# Minibinder design against a Vanrija tautomerase cis-CaaD-like domain-containing protein

Target sequence: MPTYVVRIPAGLLNDAKKDALAQAITEAHHKSTGAPHLFAQVVIDEDSPTRKRYIGGKPQLTAEPGGHVWIRGDIRGGRSAELREDLLRRLAKAAQEITGVSIDNVWVYLSTMEPSTIFEFGDVVPVPDPAKEAAFVAGLAPDVRAKFPNGK

Starting binder: SRLSRRERREIERAAEEMAEASMEAIEDLAERYPGDAADDAVDAIIEFRAKKARDPRQRRLARAVLIFLRERLRGYPELLRRHDGRILRYIAQA

Folding the sequences together gives this model.
């Protein structure tokens, strides 16, 4: 945790740019929260060519000029409103820079979850606290930790 | 049931690696955060190991991690002094 699901128009990004977007979202989360990089999951979903999206009751045009990017993030609770605003702005900027979509067409939603409801890496995750997060990461089995060499 | 010699060696190797990772985490937090970050990290590590010690293998692993961590904390005598009583009690109980 966090988990970010990114909805993009089909064909907006090639695989290299999808990788860059996932890395940028992971870094944006780390910079705002201080949470270890290895906690971040990013799922990139392309719209089906037949999927329709509407804003204000009007069809969204996927290719011109209003391709839309929608990021939905589930994050651990216990952070300030100021931190959440900083995170929203970092995520939106990362998406704009990678996709080239207008900032007006990058939408980012955050929902909060209690850490006690989240199970990852074989355990219930810690509260958002640097010491408890570090203990959790240092307590991972060596072979698990080795899969994430940047797992700070 | 009794752990084999191979299993005991595997636990000791894993414990040494986890103690090294724990010491690196303590040092990193102390550099990045003011105040009691190092003490908070030691407390969190002890609590994490106590929570995970649910069976004989996990208890042996937890004990070994804390023994190795204590050795590394000798490089930080004030930090060790503040936590040593708790570390030794856990080692004795596991």
């Amino acid at each position: 945790m966090p988990t970010y699901v990114v909805r993009i128009p089909a064909g907006l990004l090639n695989d290299a740019k999808k990788d860059a977007l996932a890395q940028a979202i992971t870094e944006a989360h780390h910079k705002s929260t201080g949470a270890p990089h290895l906690f971040a999951q990013v799922v990139i979903d392309e719209d089906s060519p037949t999927r329709k999206r509407y804003i204000g009751g009007k069809p969204q045009l996927t290719a011109e000029p209003g391709g839309h990017v929608w990021i939905r993030g589930d994050i651990r609770g216990g952070r300030s409103a100021e931190l959440r605003e900083d995170l929203l702005r970092r995520l939106a900027k990362a998406a704009q820079e990678i996709t080239g979509v207008s900032i007006d067409n990058v939408w980012v939603y955050l929902s909060t979850m209690e850490p006690s409801t989240i199970f990852e890496f074989g355990d219930v995750v810690p509260v958002p606290d640097p010491a408890k997060e570090a203990a959790f990461v240092a307590g991972l089995a060596p072979d698990v930790r080795a899969k994430f060499p940047n797992g700070k | 049931s009794r752990l084999s010699r191979r299993e005991r060696r595997e636990i000791e190797r894993a414990a040494e690696e986890m103690a090294e990772a724990s010491m690196e985490a303590i040092e990193d937090l102390a550099e990045r955060y003011p105040g009691d970050a190092a003490d908070d990290a030691v407390d969190a590590i002890i609590e994490f190991r106590a929570k995970k010690a649910r069976d004989p293998r996990q208890r042996r692993l937890a004990r070994a991690v804390l023994i190795f961590l204590r050795e590394r904390l000798r490089g930080y005598p004030e930090l060790l002094r503040r936590h040593d009583g708790r570390i030794l009690r856990y080692i004795a109980q596991a």

All structures and binding outcomes here were predicted by computation, not measured.

## 1. Positions 18 and 29

In the binder's first helix, methionine 18 was changed to valine and leucine 29 to threonine. Met18 had rested on target Pro142, and Leu29 on target Pro130, Ala131 and Ala134. Predicted affinity fell sharply, and no reliable binding arrangement emerged. The shorter, β-branched replacements may have lost reach or destabilized the helix.

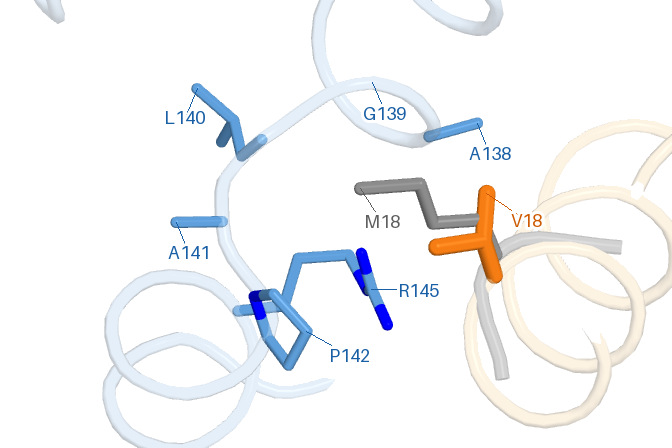
Methionine 18 to valine near target Pro142, with the old side chain gray, the new one orange and target residues blue. The close-ups each come from a single predicted structure, whose polar contacts are dashed; the text counts only contacts that most of the models share.

## 2. Positions 17 and 18

Glutamate 17 went to methionine and methionine 18 to glutamine; both had lain against target Pro142. The variant was predicted to bind more tightly and became the baseline. Met17 kept the proline contact, while Gln18 settled against target Gly139. The pair plausibly matched a nonpolar side chain to the ring and an amide to exposed backbone.

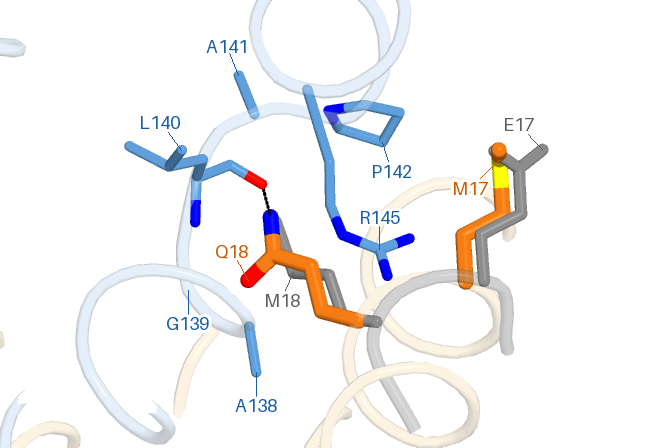
Glutamate 17 to methionine and methionine 18 to glutamine, near target Gly139 and Pro142.

## 3. Positions 29, 60 and 75

Leucine 29, which touched target Pro130, Ala131 and Ala134, became methionine. Away from the interface, arginine 60 became aspartate and glycine 75 alanine. Predicted affinity rose, and all three changes were carried forward. Met29 kept the same partners, so the contacts left the gain unexplained, though Ala75 may have steadied the third helix.

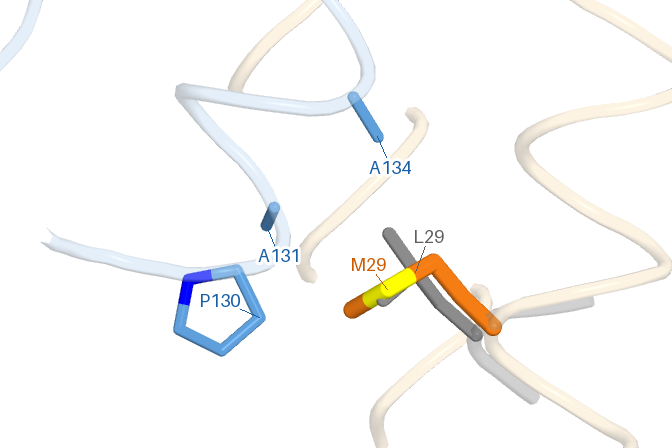
Leucine 29 to methionine, beside target Pro130, Ala131 and Ala134.

## 4. Positions 36 and 57

Two binder loop residues without lasting target contacts were changed: aspartate 36 to histidine and arginine 57 to aspartate. Predicted affinity held roughly steady, and the baseline stayed. Neither replacement engaged the target.

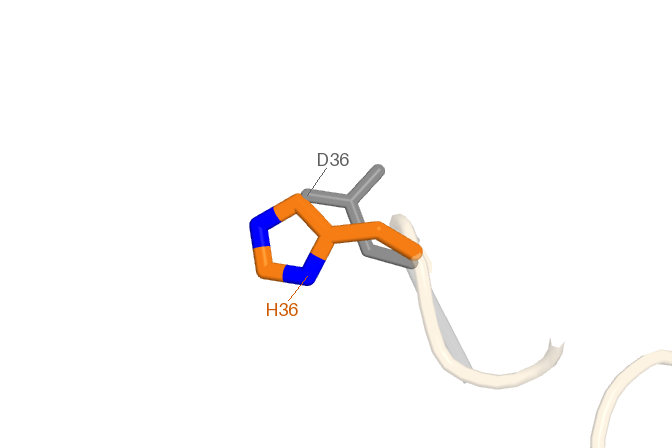
Aspartate 36 to histidine, with no target residue close enough to draw.

## 5. Positions 47, 48, 49 and 52

The second helix received glutamate 47 to serine, phenylalanine 48 to glutamine, arginine 49 to leucine and lysine 52 to asparagine. Phe48 had packed against target Phe136 and Gly139, and Lys52 had formed a salt bridge with target Asp123; the others only grazed the target.

This variant was predicted to bind more weakly. Gln48 and Asn52 hydrogen-bonded to target Asp123 and the Gly139 backbone, respectively, and binder Lys51 took over the salt bridge. These polar contacts may not have made up for the lost aromatic ring.

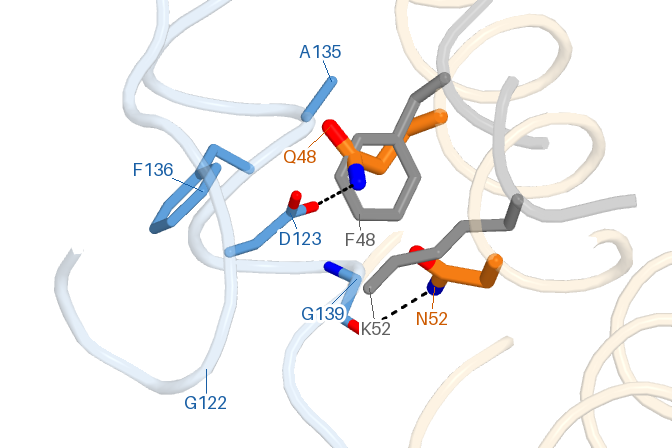
Phenylalanine 48 to glutamine and lysine 52 to asparagine, near target Asp123, Phe136 and Gly139.

## 6. Positions 14, 24, 28 and 48

The changes were alanine 14 to arginine, glutamate 24 to leucine, aspartate 28 to phenylalanine and phenylalanine 48 to leucine. On the target, Ala14 had brushed Pro142, Glu24 had brushed Arg145, Asp28 had paired with Lys152, and Phe48 had leaned on Phe136 and Gly139.

Together they were predicted to diminish binding greatly. Leu24 and Phe28 made no stable contact, and Arg14 and Leu48 only glancing ones. Losing both a salt bridge and aromatic packing was a likely cause.

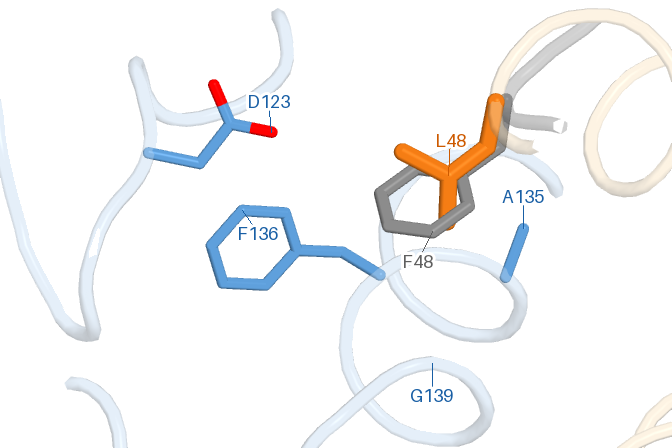
Phenylalanine 48 to leucine, near target Ala135, Phe136 and Gly139.

## 7. Positions 17, 45 and 48

Methionine 17 became threonine, isoleucine 45 threonine and phenylalanine 48 methionine. They had covered target Pro142, Ala135 and the Phe136/Gly139 patch, respectively. Predicted affinity fell steeply. Thr17 lost contact, Thr45 scarcely reached Ala135, and Met48 retained only Gly139, suggesting that too much nonpolar packing had gone.

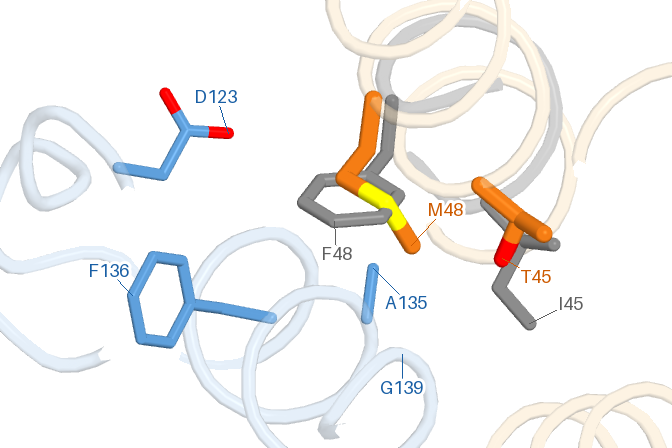
Isoleucine 45 to threonine and phenylalanine 48 to methionine, near target Ala135, Phe136 and Gly139.

## 8. Positions 18, 25, 45 and 48

This variant combined glutamine 18 to tyrosine, alanine 25 to isoleucine, isoleucine 45 to serine and phenylalanine 48 to glycine. Gln18 had skimmed target residues 138–142 and Ala25 target Ala134 and Ala138, while Ile45 and Phe48 had sat on target Ala135, Phe136 and Gly139.

It was predicted to bind far more weakly, with no dependable placement on the target. Stripping two large hydrophobic side chains from the second helix probably contributed.

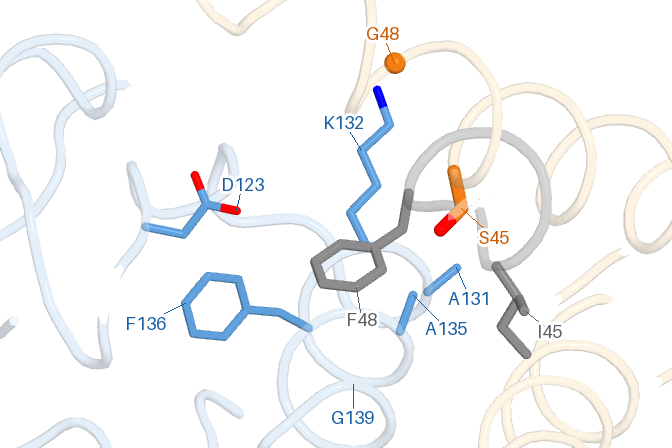
Isoleucine 45 to serine and phenylalanine 48 to glycine, overlaid on the baseline pose near target Ala135 and Phe136.

## 9. Positions 21 and 52

Alanine 21, against target Ala138 and Arg145, was changed to tryptophan, and lysine 52, the partner of target Asp123, to histidine. Predicted affinity barely moved, so neither was kept. Trp21 also reached target Pro142, His52 hydrogen-bonded to Asp123, and binder Lys51 supplied the salt bridge. Both sites appeared to have some latitude.

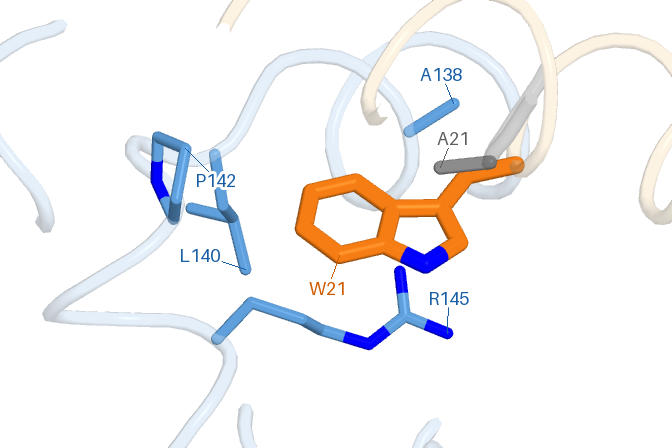
Alanine 21 to tryptophan, near target Ala138, Pro142 and Arg145.

## 10. Positions 18, 41 and 86

Glutamine 18 went to isoleucine, alanine 41 to leucine and arginine 86 to glutamate. Gln18 had lightly touched target residues 138–142 and Ala41 target Ala131; Arg86 had no steady partner.

The changes were predicted to diminish binding severely. Ile18 met target Pro142, and Leu41 covered target Ala131, Ala134 and Ala135, but binder Met29 lost Ala131 and Ala134, and binder Tyr33 lost target Pro130. The bulkier Leu41 may have displaced these neighbors.

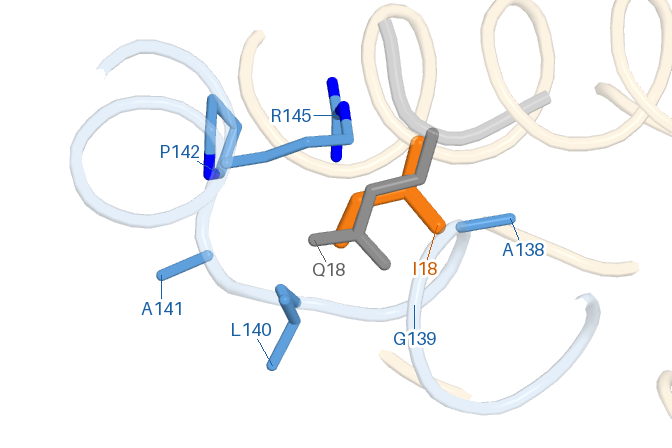
Glutamine 18 to isoleucine, near target Gly139 and Pro142.

## 11. Positions 18, 45, 47 and 52

Here glutamine 18 became tyrosine, isoleucine 45 valine, glutamate 47 tryptophan and lysine 52 histidine. On the target, Gln18 had grazed residues 138–142, Ile45 had covered Ala135, Glu47 had brushed Lys132, and Lys52 had paired with Asp123.

Predicted affinity fell. Tyr18 lay against target Gly139, Ala141 and Pro142, Val45 and His52 kept their partners, and Trp47 found none. Since His52 had been tolerated in variant 9, the other changes were likelier causes.

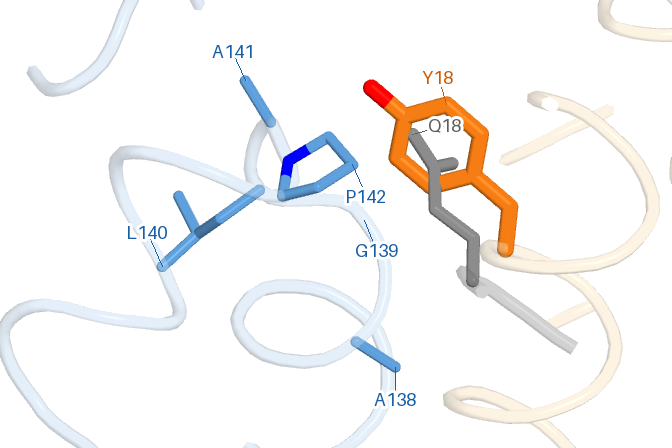
Glutamine 18 to tyrosine, beside target Gly139, Ala141 and Pro142.

## 12. Positions 38, 53 and 87

Alanine 38 was changed to proline, alanine 53 to leucine and isoleucine 87 to leucine; none had consistently touched the target. The variant was predicted to bind much more weakly and had no credible docked position. Contacts offered no explanation, although proline might have disturbed the second helix.

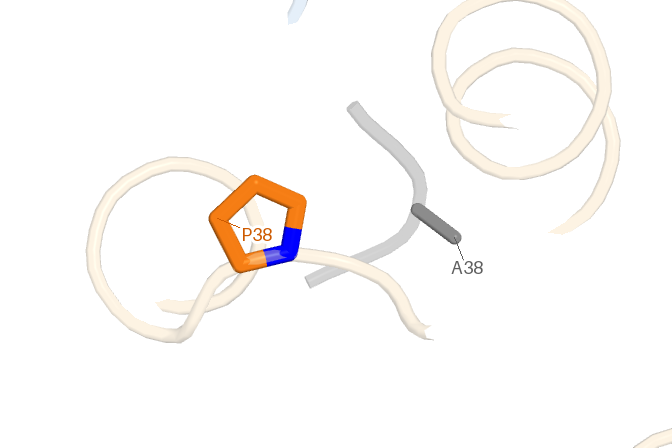
Alanine 38 to proline, overlaid on the baseline pose, with no target residue close enough to draw.

## 13. Positions 11 and 64

Isoleucine 11 became valine and alanine 64 aspartate, both off the interface. Predicted affinity was essentially unchanged, and the baseline stood. The new residues also stayed clear of the target.

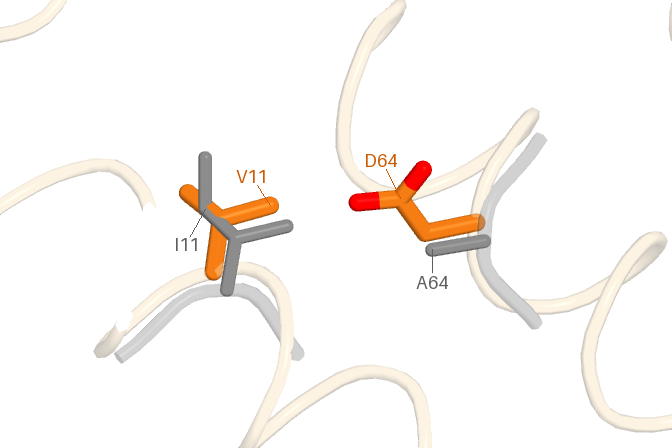
Isoleucine 11 to valine and alanine 64 to aspartate, with no target residue close enough to draw.

## 14. Positions 14, 36, 37 and 53

Alanine 14 went to arginine, aspartate 36 to histidine, alanine 37 to serine and alanine 53 to leucine. Only Ala14 had touched the target, faintly, at Pro142. The combination was predicted to boost binding and became the baseline.

Arg14 packed against Pro142, while His36 hydrogen-bonded to target Asp129 and rested on target Pro130. Binder Gln18 gained hydrogen bonds to the target backbone at Gly139 and Leu140, as did binder Tyr33 at Gly34. Replacing an acid near Asp129 made chemical sense, but His36 had brought no gain in variant 4, so any benefit probably depended on the accompanying changes.

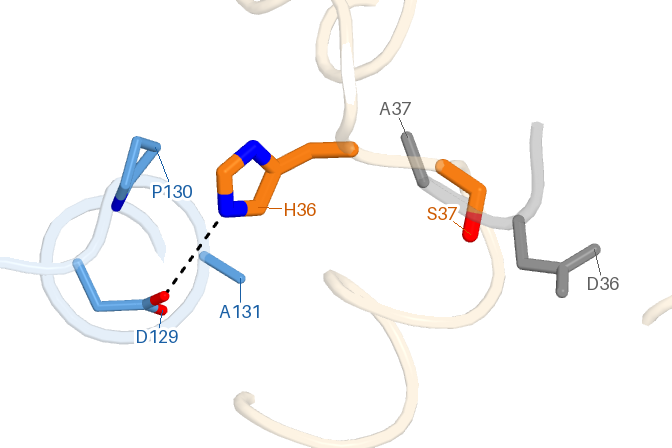
Aspartate 36 to histidine and alanine 37 to serine near target Asp129 and Pro130, with the previous binder overlaid on the new pose.

## 15. Positions 18 and 45

Glutamine 18, hydrogen-bonded to the target backbone at Gly139 and Leu140, became isoleucine, and isoleucine 45, on target Ala135, became leucine. Predicted affinity fell drastically, leaving no trustworthy model of the complex. Isoleucine's side chain could not form those hydrogen bonds, though Leu45 may also have fitted poorly.

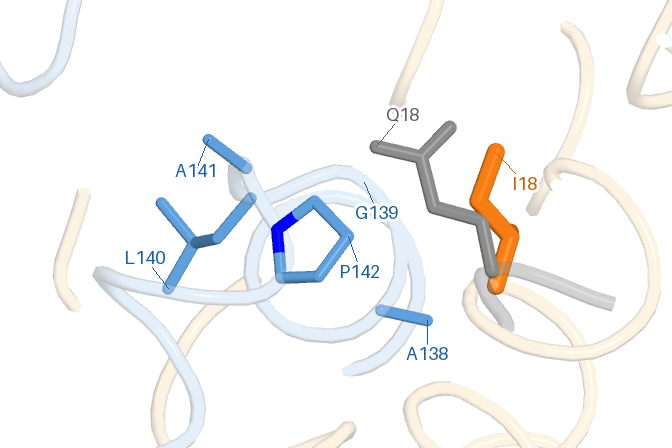
Glutamine 18 to isoleucine, overlaid on the baseline pose near target Gly139 and Leu140.

## What the predictions favored

Variant 14, which included the changes from variants 2 and 3, was the best design. It was predicted to bind far more tightly than the starting binder, with a confidently modelled interface.

Final binder: SRLSRRERREIERRAEMQAEASMEAIEDMAERYPGHSADDAVDAIIEFRAKKLRDPRQRDLARAVLIFLRERLRAYPELLRRHDGRILRYIAQA

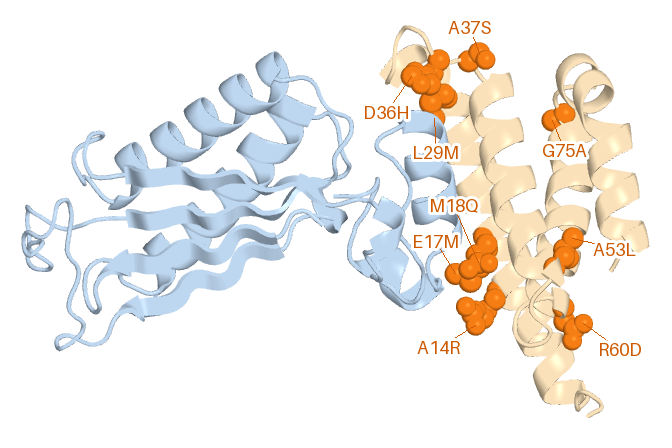
The final complex, with the target pale blue, the binder pale orange and side chains differing from the start as orange spheres.

Because changes came in groups, single-position preferences remained inferences. The predictions favored nonpolar cover along the target helix from Pro130 to Gly139: binder Met29 and Tyr33 at Pro130, small Ala44 at Ala131 and Lys132, Ile45 at Ala135, and aromatic Phe48 at Ala135 and Phe136. Farther along, the long side chains of binder Arg14 and Met17 suited target Pro142, while position 21 accepted alanine or tryptophan.

Favored polar partners were binder Gln18 for the target's Gly139/Leu140 backbone, His36 for target Asp129, and Lys52 or another hydrogen-bond donor for target Asp123. The predictions argued against replacing Ile45 or Phe48 and against putting valine, isoleucine or tyrosine at position 18. More tentatively, they disfavored bulk at 41, proline at 38 and loss of the acid at 28.